# A nanobody against a DUF3630 family protein

A phenylalanine sits between two aspartates in a loop of our target, a DUF3630 family protein from Bacteroidota. Facing it is the binder, a nanobody of 116 residues. Every structure and binding outcome here is computed, and none is measured.

Target sequence: MEISFQQIILPNNCIVNKNVFSTYDPEIEYSEEKSLAYLQEDLLQLEFKNLNLVIDLGWYGESRGNLGAFKIYVIKDFDWENPIKIETSKSQKEITLKLEQILSEIPN

Starting binder: QLQLVESGGGLVQAGGSMRLSCAASGTSDIGAVGWHRQAPGKQRELVAKIDDDDTYYDDSVKGRFTISRDNTKNTVYLQMNSLKVEDTAVYYCAAILKGNLRRSYWGQGTQVTVSS

Modelled complex:
């Protein structure tokens, strides 16, 4: 199974602060070596300065096993104490769909 | 560790002016700094932000409030003019670091009360 960067269509005025988000899915074909290589808390961060909005995607929990999950935090006004949305999934496909839904809701 | 200390709050008559200060201490490379406020019964909201080359103001304060930064003192100011009763709130200074975009730092807050 080939692993690459996850393709995502980005809205205008999006700053990519980090993106190492891959197609690796530990639910489909778990590998300790691949999990250590591709799963971490800071996978993707998008910034929308005109909206004071940050979208942050990472893997949280044990990366060597299949006990963690992907999480998306949506942060308004850099208030990391009170995220306006949190999405969680163990599935790379499902979290990608959730990310795409969030992005589709961003005003132009 | 970054620490933020607000000062300058208090009681002021409507139409008056007040300046808030946010002093930052530590060895961190500060990115965005902003002022948030929380009025009774309302959610905390961003009032003004300064980030390197850019400033942001909420529509309710444009033309009345000015955010500025003094990098030699590591201090950010909020100049508040033409104050209204609706500006009454606890004002919080908040910051993020350039190297750590997943944590915000907050002061303890300072009360601003605008009387009619």
């Amino acid at each position: 199974m080939e692993i690459s960067f996850q393709q995502i269509i980005l809205p205008n005025n999006c700053i990519v602060n980090k993106n190492v988000f891959s197609t690796y899915d530990p639910e489909i074909e778990y590998s300790e070596e691949k999990s250590l290589a591709y799963l971490q808390e800071d996978l993707l961060q998008l910034e929308f300065k005109n909206l004071n909005l940050v979208i942050d995607l990472g893997w949280y929990g044990e990366s060597r096993g299949n006990l963690g999950a992907f999480k998306i935090y949506v942060i308004k006004d850099f208030d990391w104490e009170n995220p306006i949305k949190i999405e969680t999934s163990k599935s790379q496909k499902e979290i990608t769909l959730k990310l795409e839904q969030i992005l589709s809701e961003i005003p132009n | 560790q970054l620490q933020l200390v607000e000062s300058g709050g208090g009681l002021v008559q409507a139409g008056g002016s007040m300046r808030l200060s946010c002093a930052a201490s530590g060895t961190s490379d500060i990115g965005a700094v902003g002022w948030h406020r929380q009025a009774p019964g309302k959610q905390r909201e961003l009032v003004a932000k300064i980030d390197d080359d850019d400033t942001y103001y909420d529509d309710s304060v444009k033309g009345r409030f000015t955010i500025s930064r003094d990098n030699t003192k590591n201090t950010v100011y909020l100049q508040m003019n033409s104050l209204k009763v609706e500006d009454t709130a606890v004002y919080y200074c908040a910051a993020i670091l350039k190297g750590n975009l997943r944590r915000s730092y907050w002061g303890q807050g300072t009360q601003v009360t605008v009387s009619s």

Numbering runs sequentially along each chain, without an antibody scheme. That phenylalanine is the target's Phe78, and binder residues from the framework and the CDR2 and CDR3 loops gather around it. CDR3 also reaches the target's Trp80, Tyr60, Glu41 and Asp56. Each design is made from, and compared with, the best so far, which we call the reference.

## CDR3 and the acidic patch

Q: Claim: with binder arginine 102 changed to leucine, the design and the reference are predicted to bind about equally. True or false?

A: False; predicted binding is worse. Arg102, in CDR3, forms salt bridges with the target's Glu41 and Asp56, hydrogen-bonds to Tyr60 and lies against Trp80. The leucine design has no reliable placement, plausibly because a hydrocarbon offers those acids neither charge nor hydrogen bonds.

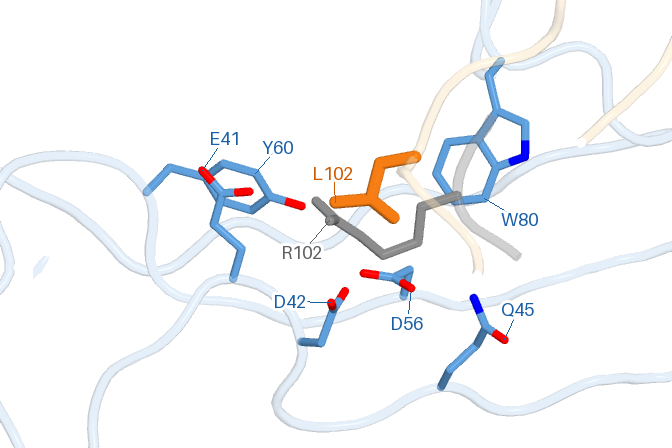
Arginine 102 (gray) to leucine (orange), with target Glu41, Asp56, Tyr60 and Trp80 in blue. In every panel, a dashed line is a polar contact in that particular model; the text goes by what most predictions agree on, which may be fewer bonds.

Q: Is arginine 103 to glycine, next along CDR3, an upgrade or a downgrade?

A: Neither; the prediction is a sideways move. Both residues only graze the target's Trp80, so this arginine seems to contribute little. The reference stays.

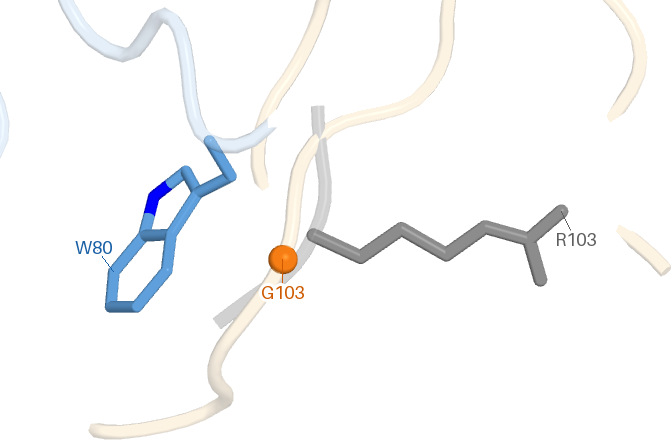
Arginine 103 to glycine, beside target Trp80.

Q: Should we prioritize a design combining isoleucine 96 to tyrosine, arginine 102 to lysine and arginine 103 to glycine?

A: No; predicted binding falls. In CDR3, Tyr96 rests on the target's Phe78 as isoleucine does, Lys102 pairs with its Asp42 and Asp56, and Gly103 still skims Trp80. The binder's Ala94 loses contact with Phe78, which may signal disturbed packing, but no single change can be blamed.

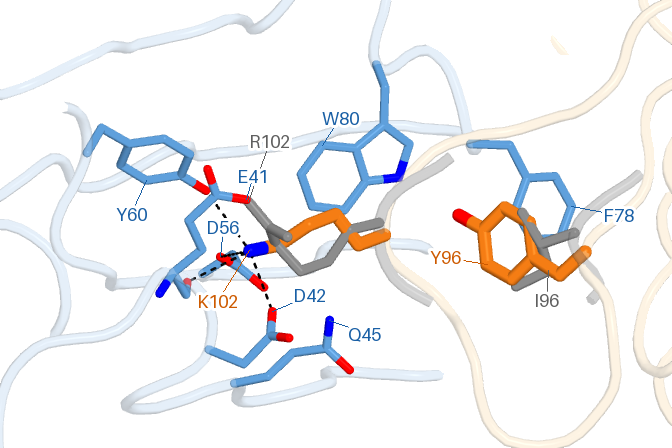
Arginine 102 to lysine and isoleucine 96 to tyrosine, with target Asp42, Asp56, Phe78 and Trp80.

Q: How does arginine 102 to lysine alone compare with the reference?

A: It is expected to match it. Lysine keeps the links to the target's Asp56, Tyr60 and Trp80, trades the Glu41 salt bridge for one with Asp42, and hydrogen-bonds to the Glu41 backbone. Either long, positive side chain apparently serves. The starting design remains the reference.

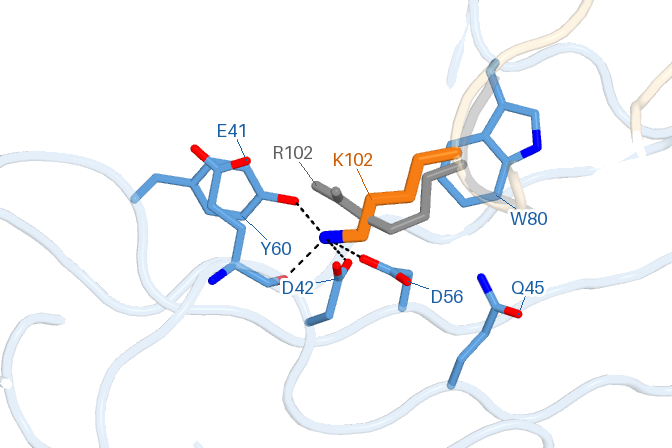
Arginine 102 to lysine, among target Glu41, Asp42, Asp56, Tyr60 and Trp80.

## CDR3 and its neighboring loops

Q: How does a design fare with tyrosine 56 to glutamine, arginine 102 to lysine, arginine 103 to glycine and serine 104 to alanine?

A: It fares better in the prediction, and all four changes enter the reference. In CDR2, Tyr56 hardly reaches the target's Asn52, whereas Gln56 hydrogen-bonds to it and to the backbone of target Lys49. Lys102 engages the acids, and Gly103 stays marginal. Ala104 gives up serine's hydrogen bonds to the target backbone at Phe78 and Trp80 but still leans on Phe78.

Elsewhere, binder Lys49 and Trp106 gain packing against target Asn52 and Phe78 respectively, while binder Arg44 loses its salt bridge to Glu81. Since the changes at 102 and 103 are each neutral alone, those at 56 and 104 are plausible contributors, though neither is isolated.

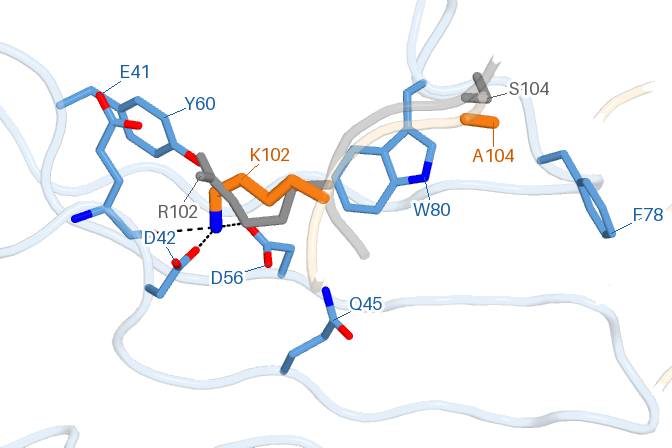
Arginine 102 to lysine and serine 104 to alanine, with target Asp42, Asp56, Phe78 and Trp80.

Q: Claim: glycine 34 to valine, leucine 101 to tryptophan and glycine 103 to valine together leave predicted binding about equal. True or false?

A: False; it is far worse, and no dependable pose emerges. In the reference, Gly34 of CDR1 brushes the target's Phe78, Gly103 brushes Trp80, and Leu101 nestles against Asn17, Lys18, Asp42 and Gln45. Every change adds bulk, so crowding is a reasonable guess.

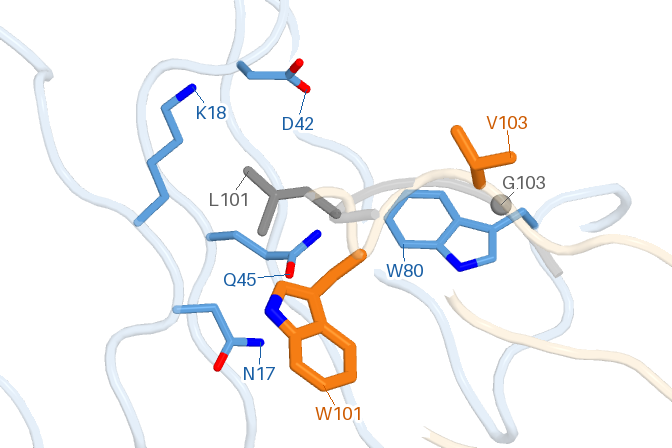
Leucine 101 to tryptophan and glycine 103 to valine, with target Asn17, Lys18, Gln45 and Trp80.

Q: Is lysine 102 to asparagine an upgrade or a downgrade?

A: A predicted downgrade. Lysine bridges to the target's Asp42 and Asp56, while asparagine holds no lasting contact. A short, neutral amide seems unable to replace a charge on a long arm.

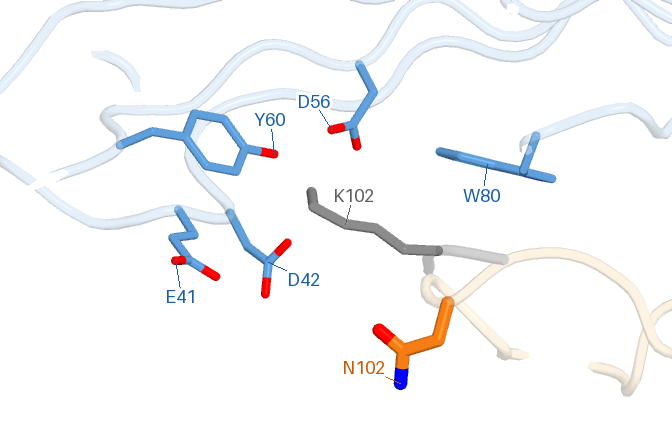
Lysine 102 to asparagine, with target Glu41, Asp42, Asp56 and Tyr60.

Q: Should we prioritize lysine 102 to glutamate?

A: No; computed binding falls. The salt bridges and the hydrogen bond to target Tyr60 disappear, and nothing steady replaces them. The target's acids probably repel the new carboxylate.

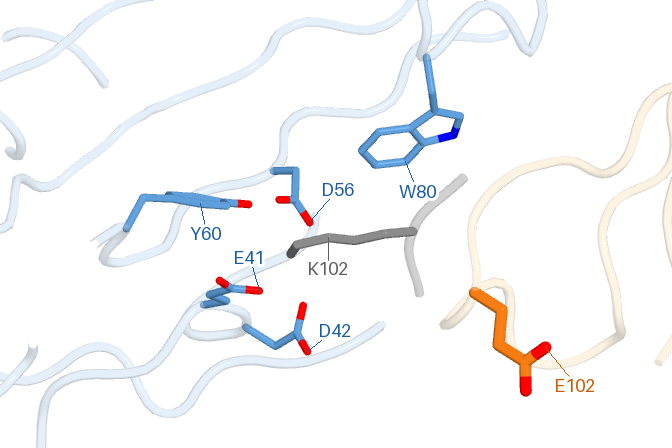
Lysine 102 to glutamate, with target Glu41, Asp42, Asp56 and Tyr60.

Q: How do valine 33 to lysine, glycine 34 to proline, aspartate 51 to glutamate and lysine 102 to valine affect the binder?

A: It is expected to underperform the reference badly, with no convincing placement. In the reference, Val33 and Gly34 lie at the fringe of target Phe78, and Asp51 of CDR2 pairs with target Lys49. Valine cannot make the salt bridges of Lys102, and proline may distort the backbone, but the effects cannot be separated.

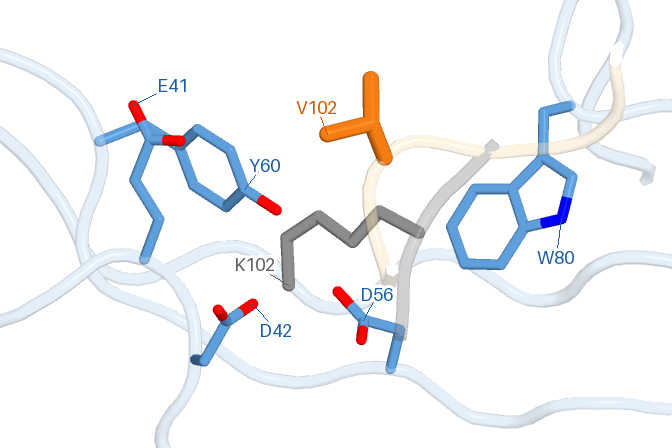
Lysine 102 to valine, laid onto the reference pose near target Asp42, Asp56 and Trp80.

Q: How does the binder fare with its lysine 49 changed to serine, lysine 102 to tyrosine and alanine 104 to phenylalanine?

A: Far worse, by prediction, and its position becomes uncertain. The binder's Lys49, in CDR2, normally hydrogen-bonds to target Asn52 and the backbone of target Lys49, and lies along Phe78. Serine may fall short of these partners, tyrosine brings the acids no charge, and phenylalanine may not fit where Ala104 meets Phe78.

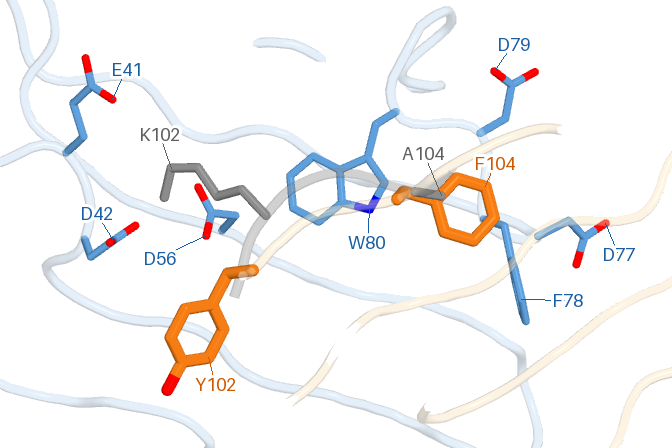
Lysine 102 to tyrosine and alanine 104 to phenylalanine, overlaid on the reference pose with target Asp56, Phe78 and Trp80.

Q: Claim: a design with glycine 34 to asparagine, leucine 101 to valine and lysine 102 to arginine is modelled to bind like the reference. True or false?

A: False; modelled binding is far worse, without a trustworthy pose. Arginine suits the acidic patch in the starting design, so suspicion leans toward the added side chain near target Phe78 or the shortened one facing target Asn17 and Gln45. Neither is tested alone.

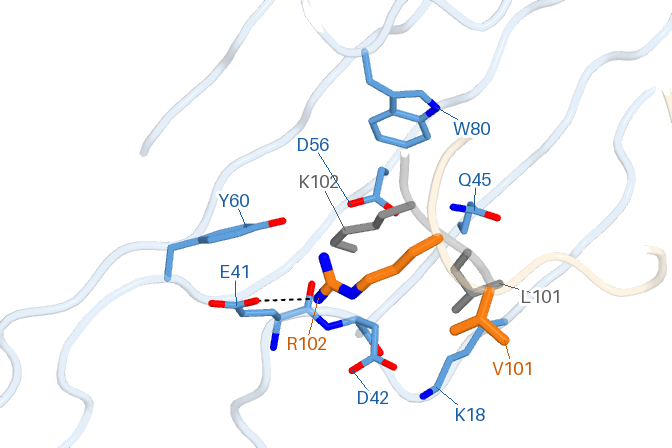
Lysine 102 to arginine and leucine 101 to valine, with target Lys18, Asp42, Gln45 and Asp56.

## Around the target's Phe78 and Trp80

Q: Is isoleucine 96 to tyrosine, by itself, an upgrade or a downgrade?

A: A predicted upgrade, and it joins the reference. Isoleucine contacts the target's Phe78; tyrosine keeps that contact and extends to Trp80, both packing against it and hydrogen-bonding to it. The same change appears earlier in a losing combination, which lacks Gln56 and Ala104, so its value seems to depend on the rest of the binder.

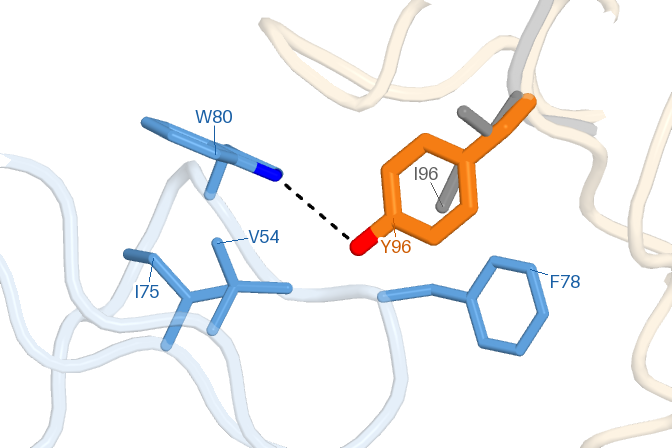
Isoleucine 96 to tyrosine, with target Val54, Ile75, Phe78 and Trp80.

Q: Should we prioritize glycine 103 to valine?

A: No; predicted binding falls sharply, and the complex has no well-defined arrangement. Glycine's faint contact with target Trp80 does not explain this. Nor does size alone, since arginine is tolerated here in the starting design. Perhaps valine's branching next to the backbone disfavors the shape CDR3 needs.

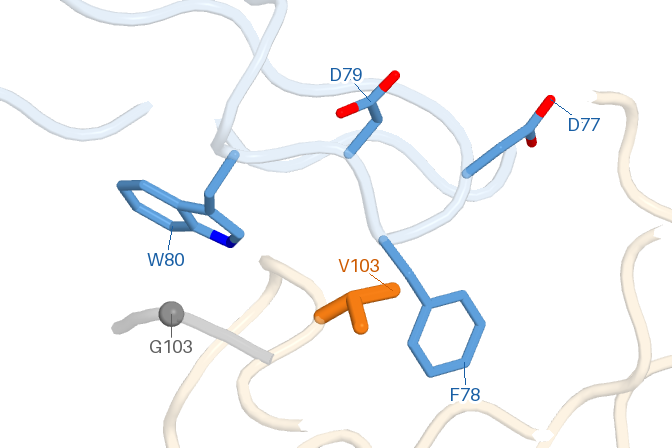
Glycine 103 to valine, laid onto the reference pose beside target Phe78, Asp79 and Trp80.

Q: How does tyrosine 96 to phenylalanine affect the binder?

A: It is expected to underperform the reference by a wide margin. The ring still meets the target's Phe78, but both the packing and the hydrogen bond with Trp80 vanish. A regained salt bridge from binder Arg44 to target Glu81 does not compensate. Only a hydroxyl is removed, suggesting that it is what seats a ring productively here.

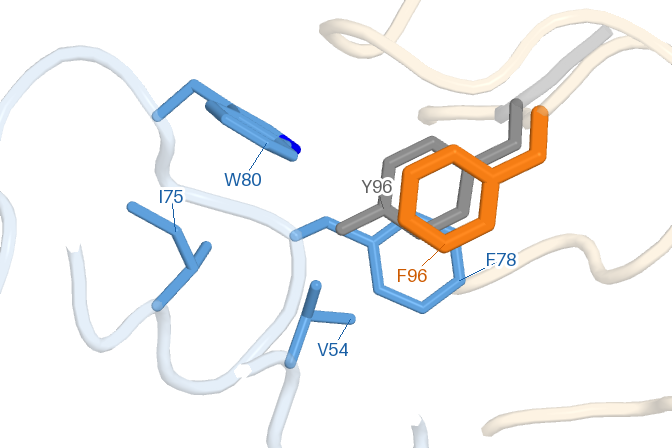
Tyrosine 96 to phenylalanine, with target Val54, Ile75, Phe78 and Trp80.

Q: How does a design fare with glutamine 56 to serine, alanine 94 to phenylalanine, tyrosine 96 to methionine and glycine 103 to isoleucine?

A: It fares far worse in the computation, which cannot place it reliably. Serine may not reach target Asn52 as glutamine does, phenylalanine may crowd the spot where Ala94 of CDR3 meets Phe78, and methionine lacks tyrosine's hydroxyl for Trp80. Isoleucine at 103 also branches like valine. Any of these could contribute.

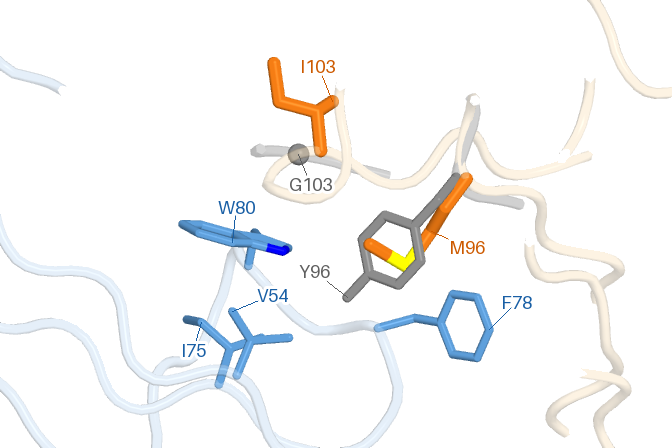
Tyrosine 96 to methionine and glycine 103 to isoleucine, overlaid on the reference pose with target Phe78 and Trp80.

## The acidic patch and the CDR1 edge

Q: Claim: changing binder lysine 49 to tyrosine, alanine 94 to leucine and lysine 102 to aspartate leaves predicted binding about equal. True or false?

A: False; it is far worse, with no credible pose. Binder Lys49 and Ala94 both border the target's Phe78, where bulkier groups may clash. Aspartate, meanwhile, puts negative charge where lysine pairs with target Asp42 and Asp56.

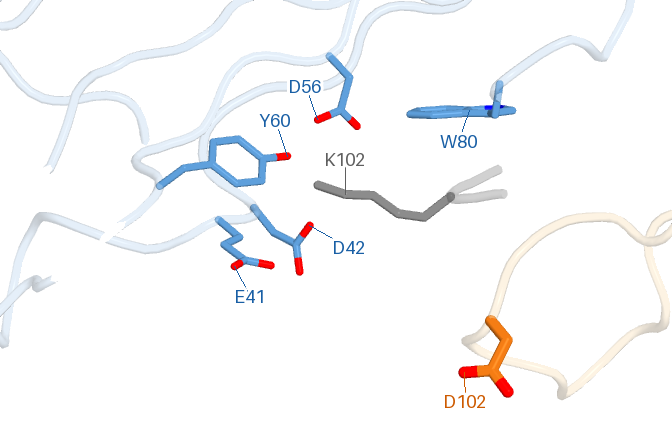
Lysine 102 to aspartate, laid onto the reference pose near target Glu41, Asp42 and Asp56.

Q: Is lysine 102 to valine alone an upgrade or a downgrade?

A: A large predicted downgrade, leaving the binder's placement unresolved. Valine can reproduce neither the salt bridges to the target's aspartates nor the hydrogen bonds to Glu41 and Tyr60. Even with Tyr96 present, the binder seems to depend on a positive charge here.

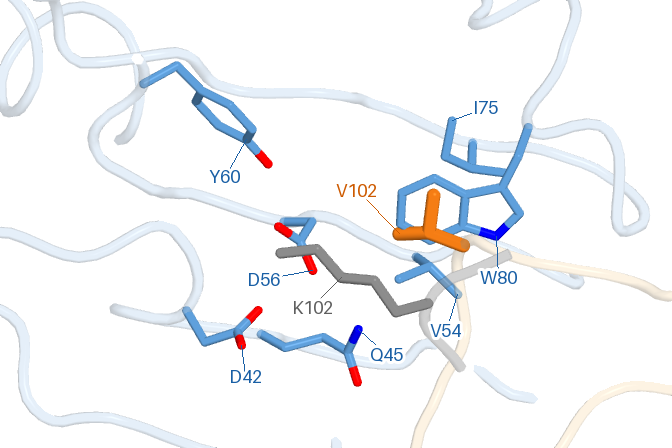
Lysine 102 to valine, overlaid on the reference pose with target Asp42, Asp56, Tyr60 and Trp80.

Q: Should we prioritize serine 28 to glycine, aspartate 29 to glutamate and isoleucine 30 to threonine?

A: Yes; predicted binding rises, and all three are kept. These CDR1 positions make no steady contact with the target before or after, so contacts do not explain the gain. An indirect effect on loop shape is possible.

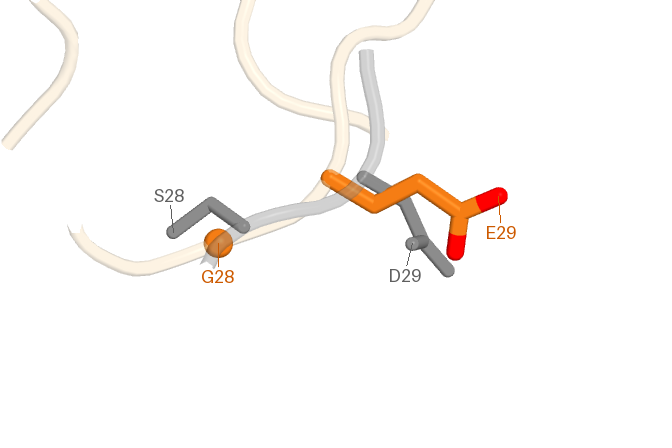
Serine 28 to glycine and aspartate 29 to glutamate, with no target residue near enough to draw.

## The interface as a whole

That design is the best overall, with a confidently modelled interface and far better predicted binding than the start. It carries forward Gly28, Glu29, Thr30, Gln56, Tyr96, Lys102, Gly103 and Ala104.

Final binder: QLQLVESGGGLVQAGGSMRLSCAASGTGETGAVGWHRQAPGKQRELVAKIDDDDTQYDDSVKGRFTISRDNTKNTVYLQMNSLKVEDTAVYYCAAYLKGNLKGAYWGQGTQVTVSS

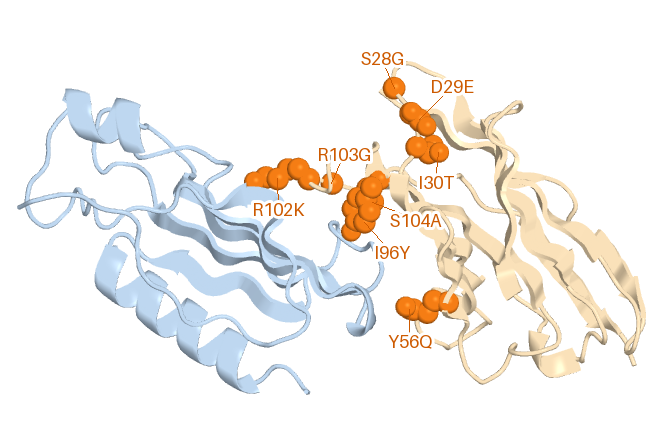
The final complex, with the target pale blue, the binder pale orange and side chains that differ from the start as orange spheres.

What, then, does this target want? The predictions favor a long, positive side chain at binder position 102, lysine or arginine, reaching among the target's Glu41, Asp42, Asp56 and Tyr60. They also favor a close enclosure of target Phe78, supplied here by the binder's Ala32, His36, Leu46, Lys49, Ala94, Tyr96, Ala104 and Trp106. In this setting, position 96 does best as tyrosine, which spans Phe78 and Trp80 and hydrogen-bonds to the latter. Binder Lys49 and Gln56 add hydrogen bonds around target Asn52, although their separate worth is untested.

The predictions argue against neutral or acidic residues at 102, phenylalanine at 96 and valine at 103. More tentatively, because the evidence comes from combined changes, they favor keeping leucine at 101 and small residues at 34, 94 and 104, leaving room for the target's phenylalanine.